Researcher: How does a nanobody grip a surface that mixes exposed tryptophans and aliphatic side chains with acidic loops? The target is a transcriptional regulator protein from Hyphomicrobiales.

Target: MEHCHVSPKLLDLYRDDKMTFEQLSAFTVSDDYERQEQVWNGLPSWDRHASWIKSSLLTDELPASKGE

Starting nanobody: DVQLVESGGGLVHPGGSLRLSCAASGRTFRIAKMGWFRQAPGKDREFVAAINLRDDTTYYADSVQGRFTISRDNDKNSVYLQMNSLKPEDTAVYYCAATLVIRSGRIIRFEYYWGRGTQVTVSS

Structure prediction before any mutation:
Amino acid sequence: MEHCHVSPKLLDLYRDDKMTFEQLSAFTVSDDYERQEQVWNGLPSWDRHASWIKSSLLTDELPASKGE
Amino acid sequence: DVQLVESGGGLVHPGGSLRLSCAASGRTFRIAKMGWFRQAPGKDREFVAAINLRDDTTYYADSVQGRFTISRDNDKNSVYLQMNSLKPEDTAVYYCAATLVIRSGRIIRFEYYWGRGTQVTVSS
């Protein structure tokens, strides 16, 4: 049972001081480790704000619940 | 596919204000975030401000927090950066950026589009 819901690879980055706690916490909104890793690897270092990481993991084109 | 055109740069004295504009055109329906980056001579490009177009959440670099305000115009696919209390260290070329989130099955990928930049010079 994984209490933190974060990929082991990303946990290693946190332990190595290559990720802040705020960034690590943002990944917990998803339990999909592959998606977490895709978001981290796909965002350049200058665009890895915790709020944007969280939003990127929560953004879902399906369902288009409104207006689009 | 997405084109970004900046305007509003110029020369201003310390303490002054400028308002930058960025208009997006092309296939804009996939733009998830728009924002501003800047690059001073001899330095790396750095983040300034961004807005999430889904929920209007705003993001600011510490160096501009409280002085700069990002906003948008939903009807025109445009974002604005109001820059107040300008300092010489704000001197840079300011680039508009758009972030697209591309999804294909389980794959998530980010694409970035950049404008050509607009010069902001703060000099006494």

Modeller: It has to cover nonpolar surface while accommodating charge. Every structure and binding verdict here is computed, not measured. Numbering runs sequentially along each chain, without an antibody scheme, and mutations are always in the nanobody.

Researcher: R30 in CDR1 has no steady contact, while F110 in CDR3 rests on target V39, G42, L43 and S56. Which binds more tightly, the R30G/F110G mutant or the start?

Modeller: The start, by a wide predicted margin. The mutant has no reliable pose. Losing the ring probably uncovers a hydrophobic patch, though R30G could contribute.

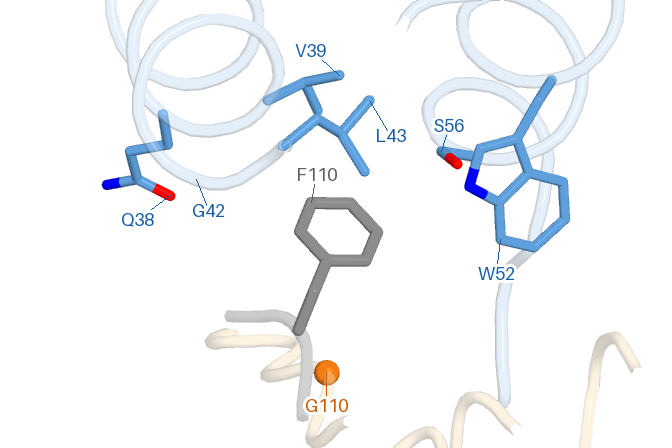
F110G overlaid on the earlier pose near target V39, G42 and L43, with old side chains gray, new ones orange and target residues blue. Each close-up shows one of several predicted models, with close polar atoms joined by dashes; the discussion ignores those that don't recur across predictions.

Researcher: Y59 in CDR2 lies against target S51 and W52. In CDR3, R106 salt-bridges target D32 and E34, and Y112 covers target P44, W46 and D47, hydrogen-bonding to D47. What are Y59L, R106H and Y112N likely to do?

Modeller: Likely diminish binding greatly. No convincing complex emerges. Two aromatic rings and a positive charge go together, so the cause is unresolved.

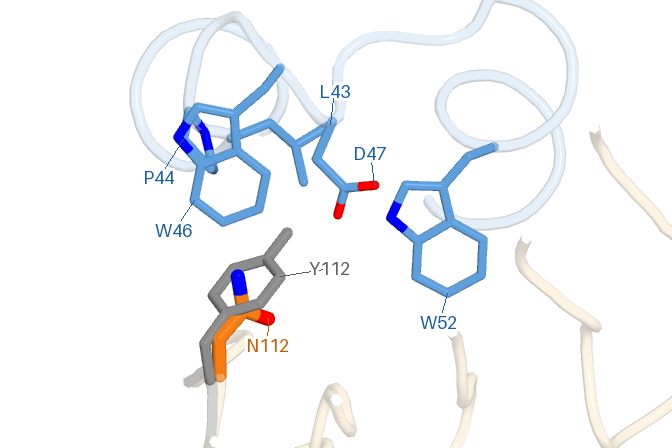
Y112N overlaid on the earlier pose near target P44, W46 and D47.

Researcher: Do R106V and Y112A, at that same salt bridge and ring, compromise recognition?

Modeller: Yes, severely, in the prediction, and the pose is uncertain. Valine cannot pair with acids, and alanine covers little surface, so either could be responsible.

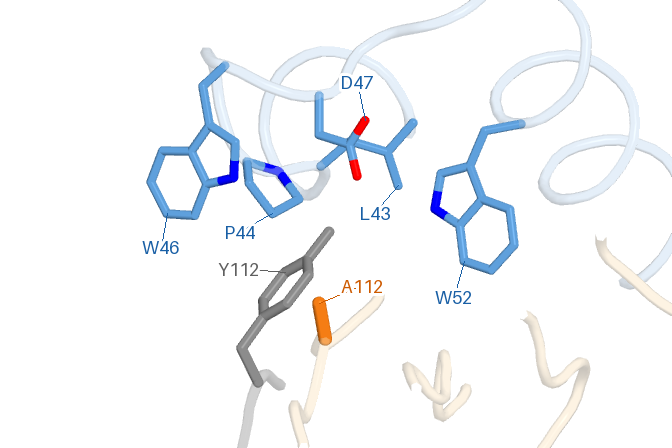
Y112A near target P44, W46 and D47.

Researcher: In CDR3, I107 grazes target Q38, while I108 contacts target R35 and V39 and makes a backbone hydrogen bond to Q38. Would you expect I107L and I108R, with Y59N, to destabilise the complex?

Modeller: Yes, the predicted loss is large, with no dependable pose. Arginine may be repelled by target R35, and asparagine lacks Y59's packing surface.

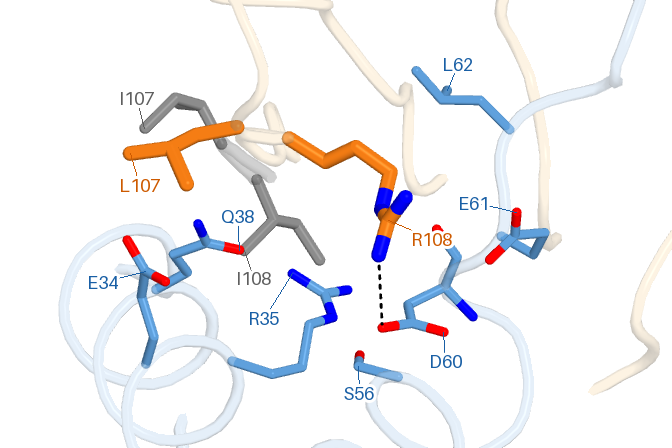
I108R and I107L near target E34, R35 and Q38.

Researcher: In CDR3, R103 touches target T59 and hydrogen-bonds to the S56 backbone, close to positively charged target R35. S104 has no steady partner. Rate R103V with S104R: helps, hurts or neutral?

Modeller: Predicted to help, and this becomes the current lead. V103 fits against target T59, D60 and E61, while R104 just brushes E61. Nanobody F29 also reaches target L62. Relieving charge repulsion is a plausible reason, though the mutations arrive together.

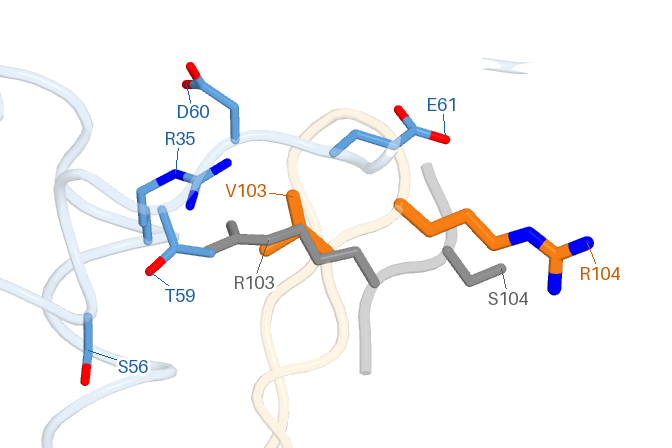
R103V and S104R near target R35, T59, D60 and E61.

Researcher: F29 in CDR1 now leans on target L62, and Y112 is still at target W46 and D47. Which binds more tightly, F29V/Y112H or the current lead?

Modeller: The current lead, as modelled. V29 scarcely reaches L62, and H112 keeps the packing but loses the D47 hydrogen bond. Either loss might explain it.

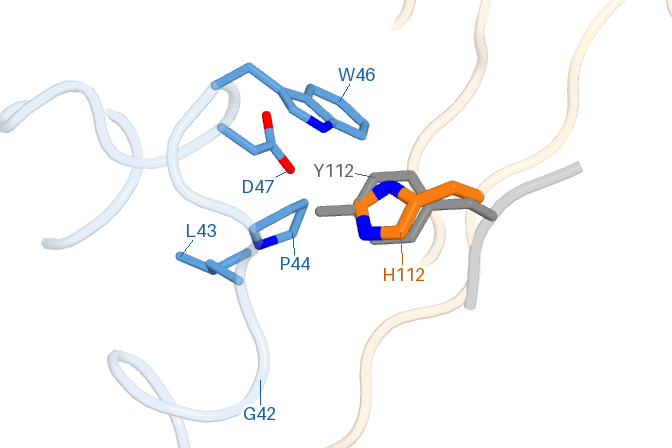
Y112H near target P44, W46 and D47.

Researcher: T57 in CDR2 only skims target S51. What is T57I likely to do?

Modeller: Likely enhance binding, so it is kept. I57 still only skims S51. Nanobody Y59 switches its hydrogen bond from target S51 to D47, among other shifts, but the contacts offer no clear explanation.

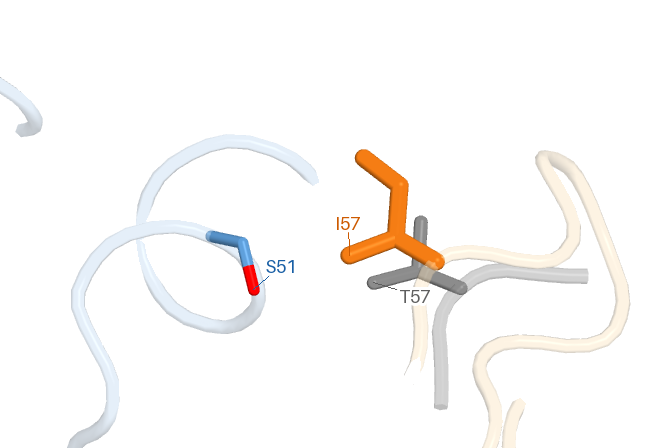
T57I beside target S51.

Researcher: D56 in CDR2 has no steady contact, and V103 sits against target T59, D60 and E61. Do D56G and V103R compromise recognition?

Modeller: Yes, predicted recognition falls sharply. G56 finds no partner, R103 is back beside target R35, and nanobody G105 and R106 lose backbone hydrogen bonds. That supports the repulsion idea, although glycine could also loosen CDR2.

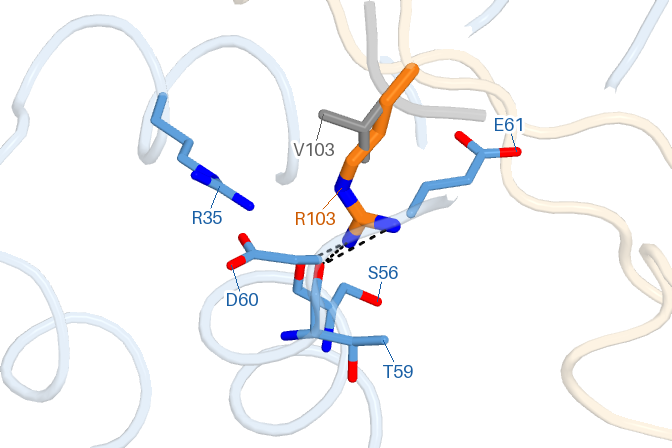
V103R near target R35, S56 and T59.

Researcher: V101 in CDR3 touches target W52 and T59, and I108 lies along target Q38 and V39. Would you expect V101G with I108R to destabilise the complex?

Modeller: Yes, a large loss is expected, and no trustworthy pose appears. Glycine removes packing surface and arginine brings charge to a nonpolar contact, so both are suspects.

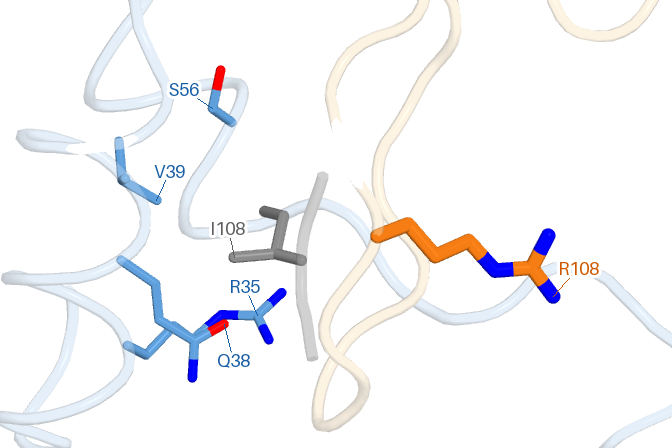
I108R overlaid on the earlier pose near target R35, Q38 and V39.

Researcher: K33 in CDR1 salt-bridges target D47 and lies on target W52. N52 in CDR2 hydrogen-bonds to target S55, and the G105 backbone in CDR3 to target E61. How do you rate K33W, N52Q and G105K together?

Modeller: Predicted to hurt badly, leaving the pose unresolved. Tryptophan cannot replace the salt bridge and may crowd target W52, but its effect is not isolated.

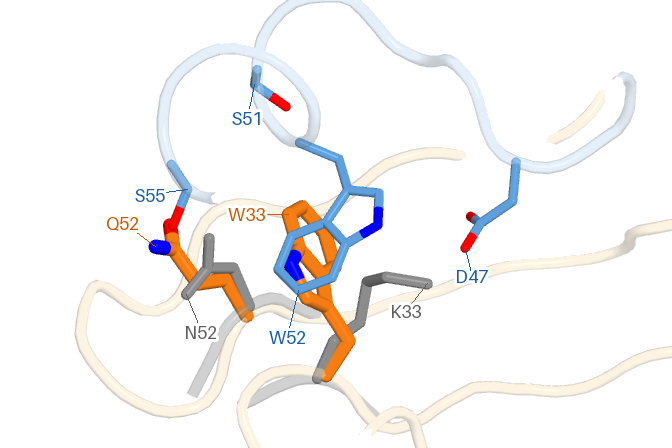
K33W and N52Q overlaid on the earlier pose near target D47, W52 and S55.

Researcher: N52I alone replaces that hydrogen-bond partner of target S55. Which binds more tightly, this mutant or the current lead?

Modeller: The mutant is predicted to, and it takes over. I52 nestles against target S51, W52 and S55. Nonpolar packing beside the tryptophan apparently outweighs losing both the S55 bond and nanobody Y59's bond to target D47.

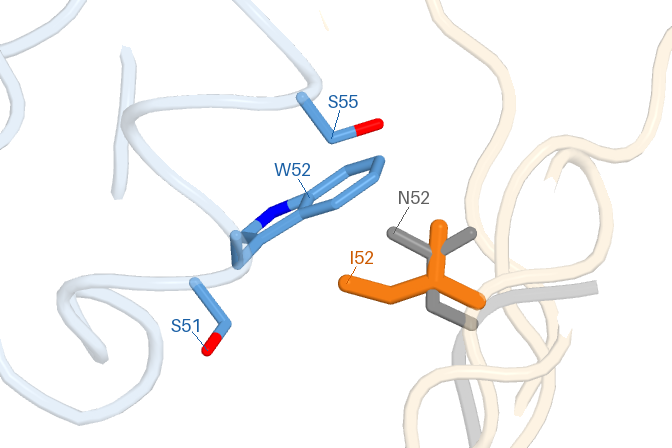
N52I near target S51, W52 and S55.

Researcher: R30 still has no steady partner. What is R30S likely to do?

Modeller: Likely nothing, so the current lead stays. S30 makes no steady contact either. This tolerance points to F110G as the main trouble in R30G/F110G.

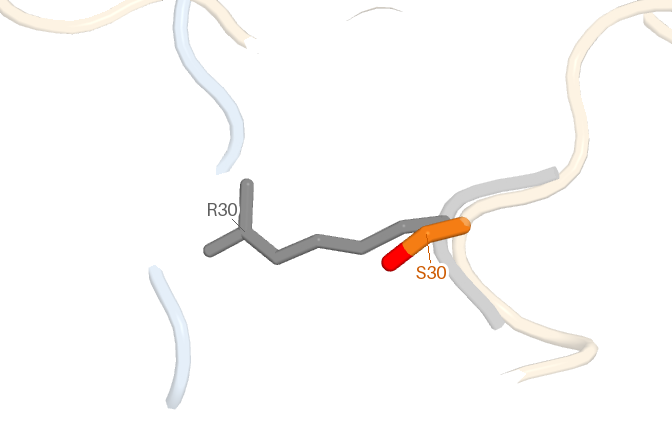
R30S, with no target residue close enough to draw.

Researcher: R106 pairs with target D32 and E34, I107 grazes target Q38, and F110's patch now includes target W52. Do R106E, I107L and F110L compromise recognition?

Modeller: Yes, heavily, according to the prediction, with no credible pose. Glutamate would face two acids, and leucine may underfill F110's patch.

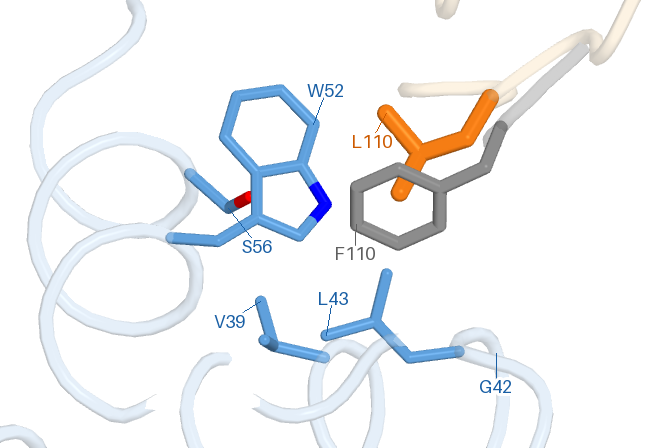
F110L overlaid on the earlier pose near target V39, L43 and W52.

Researcher: K33 and Y112 both bond to target D47, and R106 to target D32 and E34. Would you expect K33M, R106H and Y112N to destabilise the complex?

Modeller: Yes, strong destabilisation is predicted, and no placement is reliable. Methionine is neutral, histidine mostly so, and asparagine short, which probably leaves those acids poorly partnered.

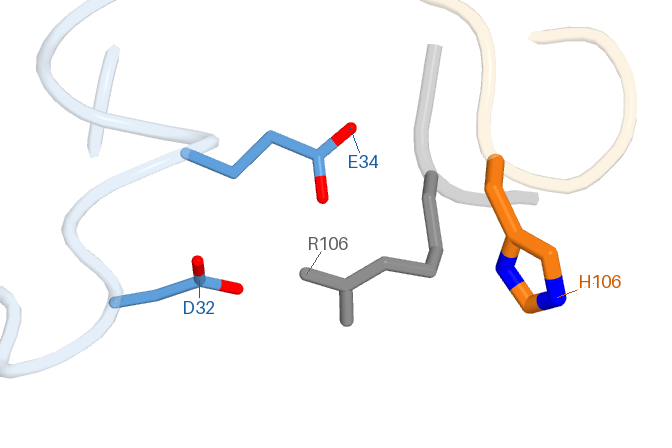
R106H overlaid on the earlier pose near target D32 and E34.

Researcher: In CDR3, L100 has no steady contact, V101 touches target W52 and T59, and G105 bonds to target E61 through its backbone. How do you rate L100R, V101I and G105R?

Modeller: Predicted to help, and all three carry forward. I101 additionally reaches target S56, R105 keeps the backbone bond, and R100 has no steady partner. Nanobody I102 gains contact with target L62. Fuller packing or more positive charge near an acidic target could be the reason, but no single mutation can take the credit.

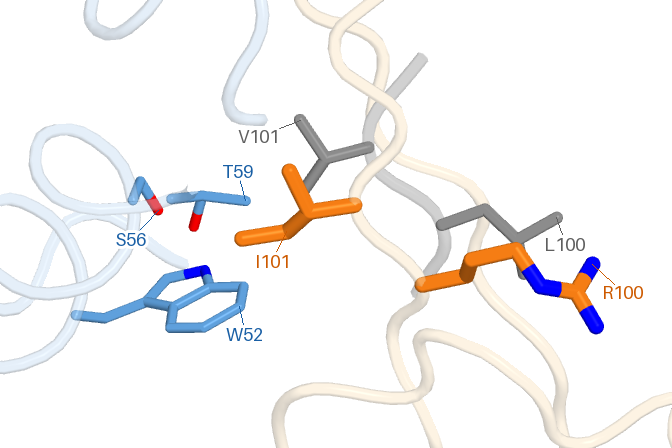
V101I and L100R near target W52, S56 and T59.

Researcher: R104 only brushes target E61. Which binds more tightly, R104N or the current lead?

Modeller: Neither, as they look equivalent in the prediction, so R104 stays. N104 brushes E61 too. This suggests that R103V drove the earlier paired gain.

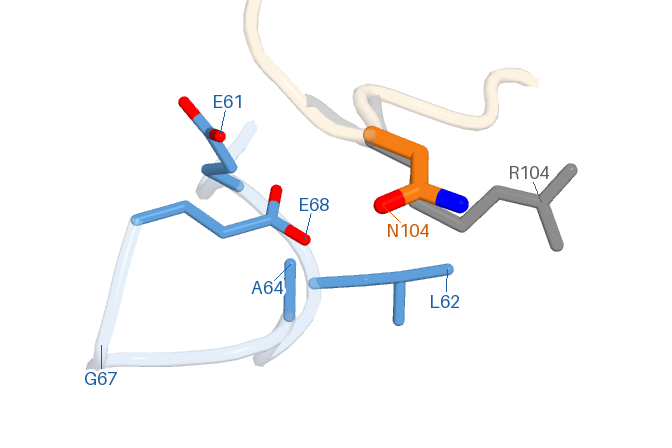
R104N near target E61 and L62.

Researcher: K33 holds target D47, F110 covers the patch around target V39, and V103 touches target T59 and E61, with a backbone bond to L62. What are K33Y, V103I and F110M likely to do?

Modeller: Likely diminish binding greatly, with no settled pose. Losing the salt bridge or the flat ring could explain it, and V103I cannot be judged separately.

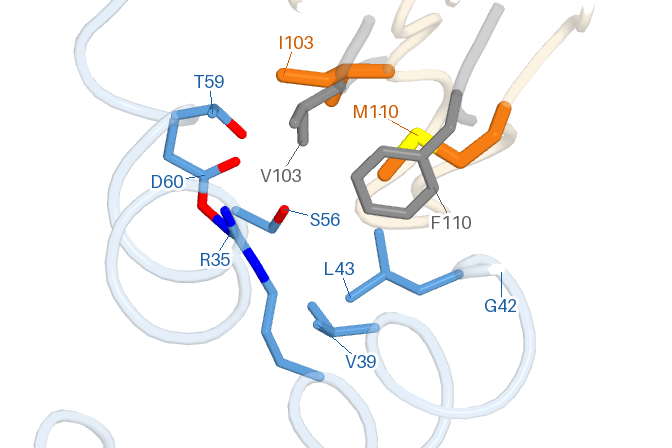
F110M and V103I near target V39, L43 and T59.

Researcher: Which design comes out best overall?

Modeller: The one carrying N52I, T57I, L100R, V101I, R103V, S104R and G105R. Its modelled interface is confident, and it is predicted to bind far better than the start.

Final nanobody: DVQLVESGGGLVHPGGSLRLSCAASGRTFRIAKMGWFRQAPGKDREFVAAIILRDDITYYADSVQGRFTISRDNDKNSVYLQMNSLKPEDTAVYYCAATRIIVRRRIIRFEYYWGRGTQVTVSS

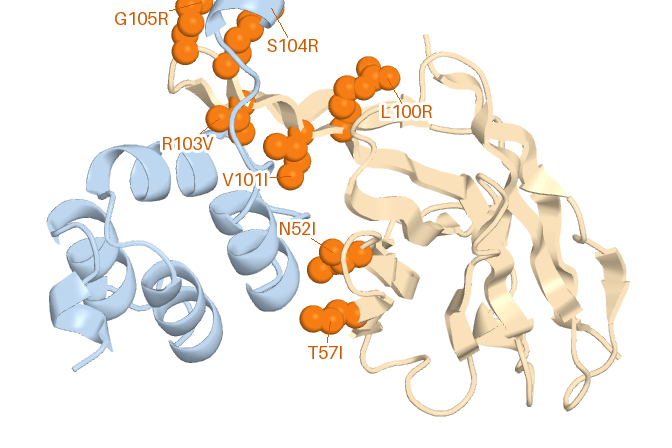
The final complex, with target pale blue, nanobody pale orange and side chains that differ from the start as orange spheres.

Researcher: So what does this target want from a binder?

Modeller: The predictions favor aliphatic side chains at nanobody positions 52 and 101 around target W52, at 108 beside target V39, and at 103, where valine suits target T59 and E61. I57 is favored for unclear reasons.

They also favor aromatics: F110 over target V39 and L43, Y112 at target P44, W46 and D47, and Y59 by target S51. Framework F37 and W114 contact target W46 but are untested. Positive charge fits where an acid awaits it, with K33 at target D47 and R106 at target D32, while positions 30 and 104 tolerate the small polar replacements tried.

The evidence against particular changes comes from combined mutations, but it argues for avoiding arginine at 103 or 108 near target R35, smaller replacements for F110 or Y112, and loss of either salt bridge.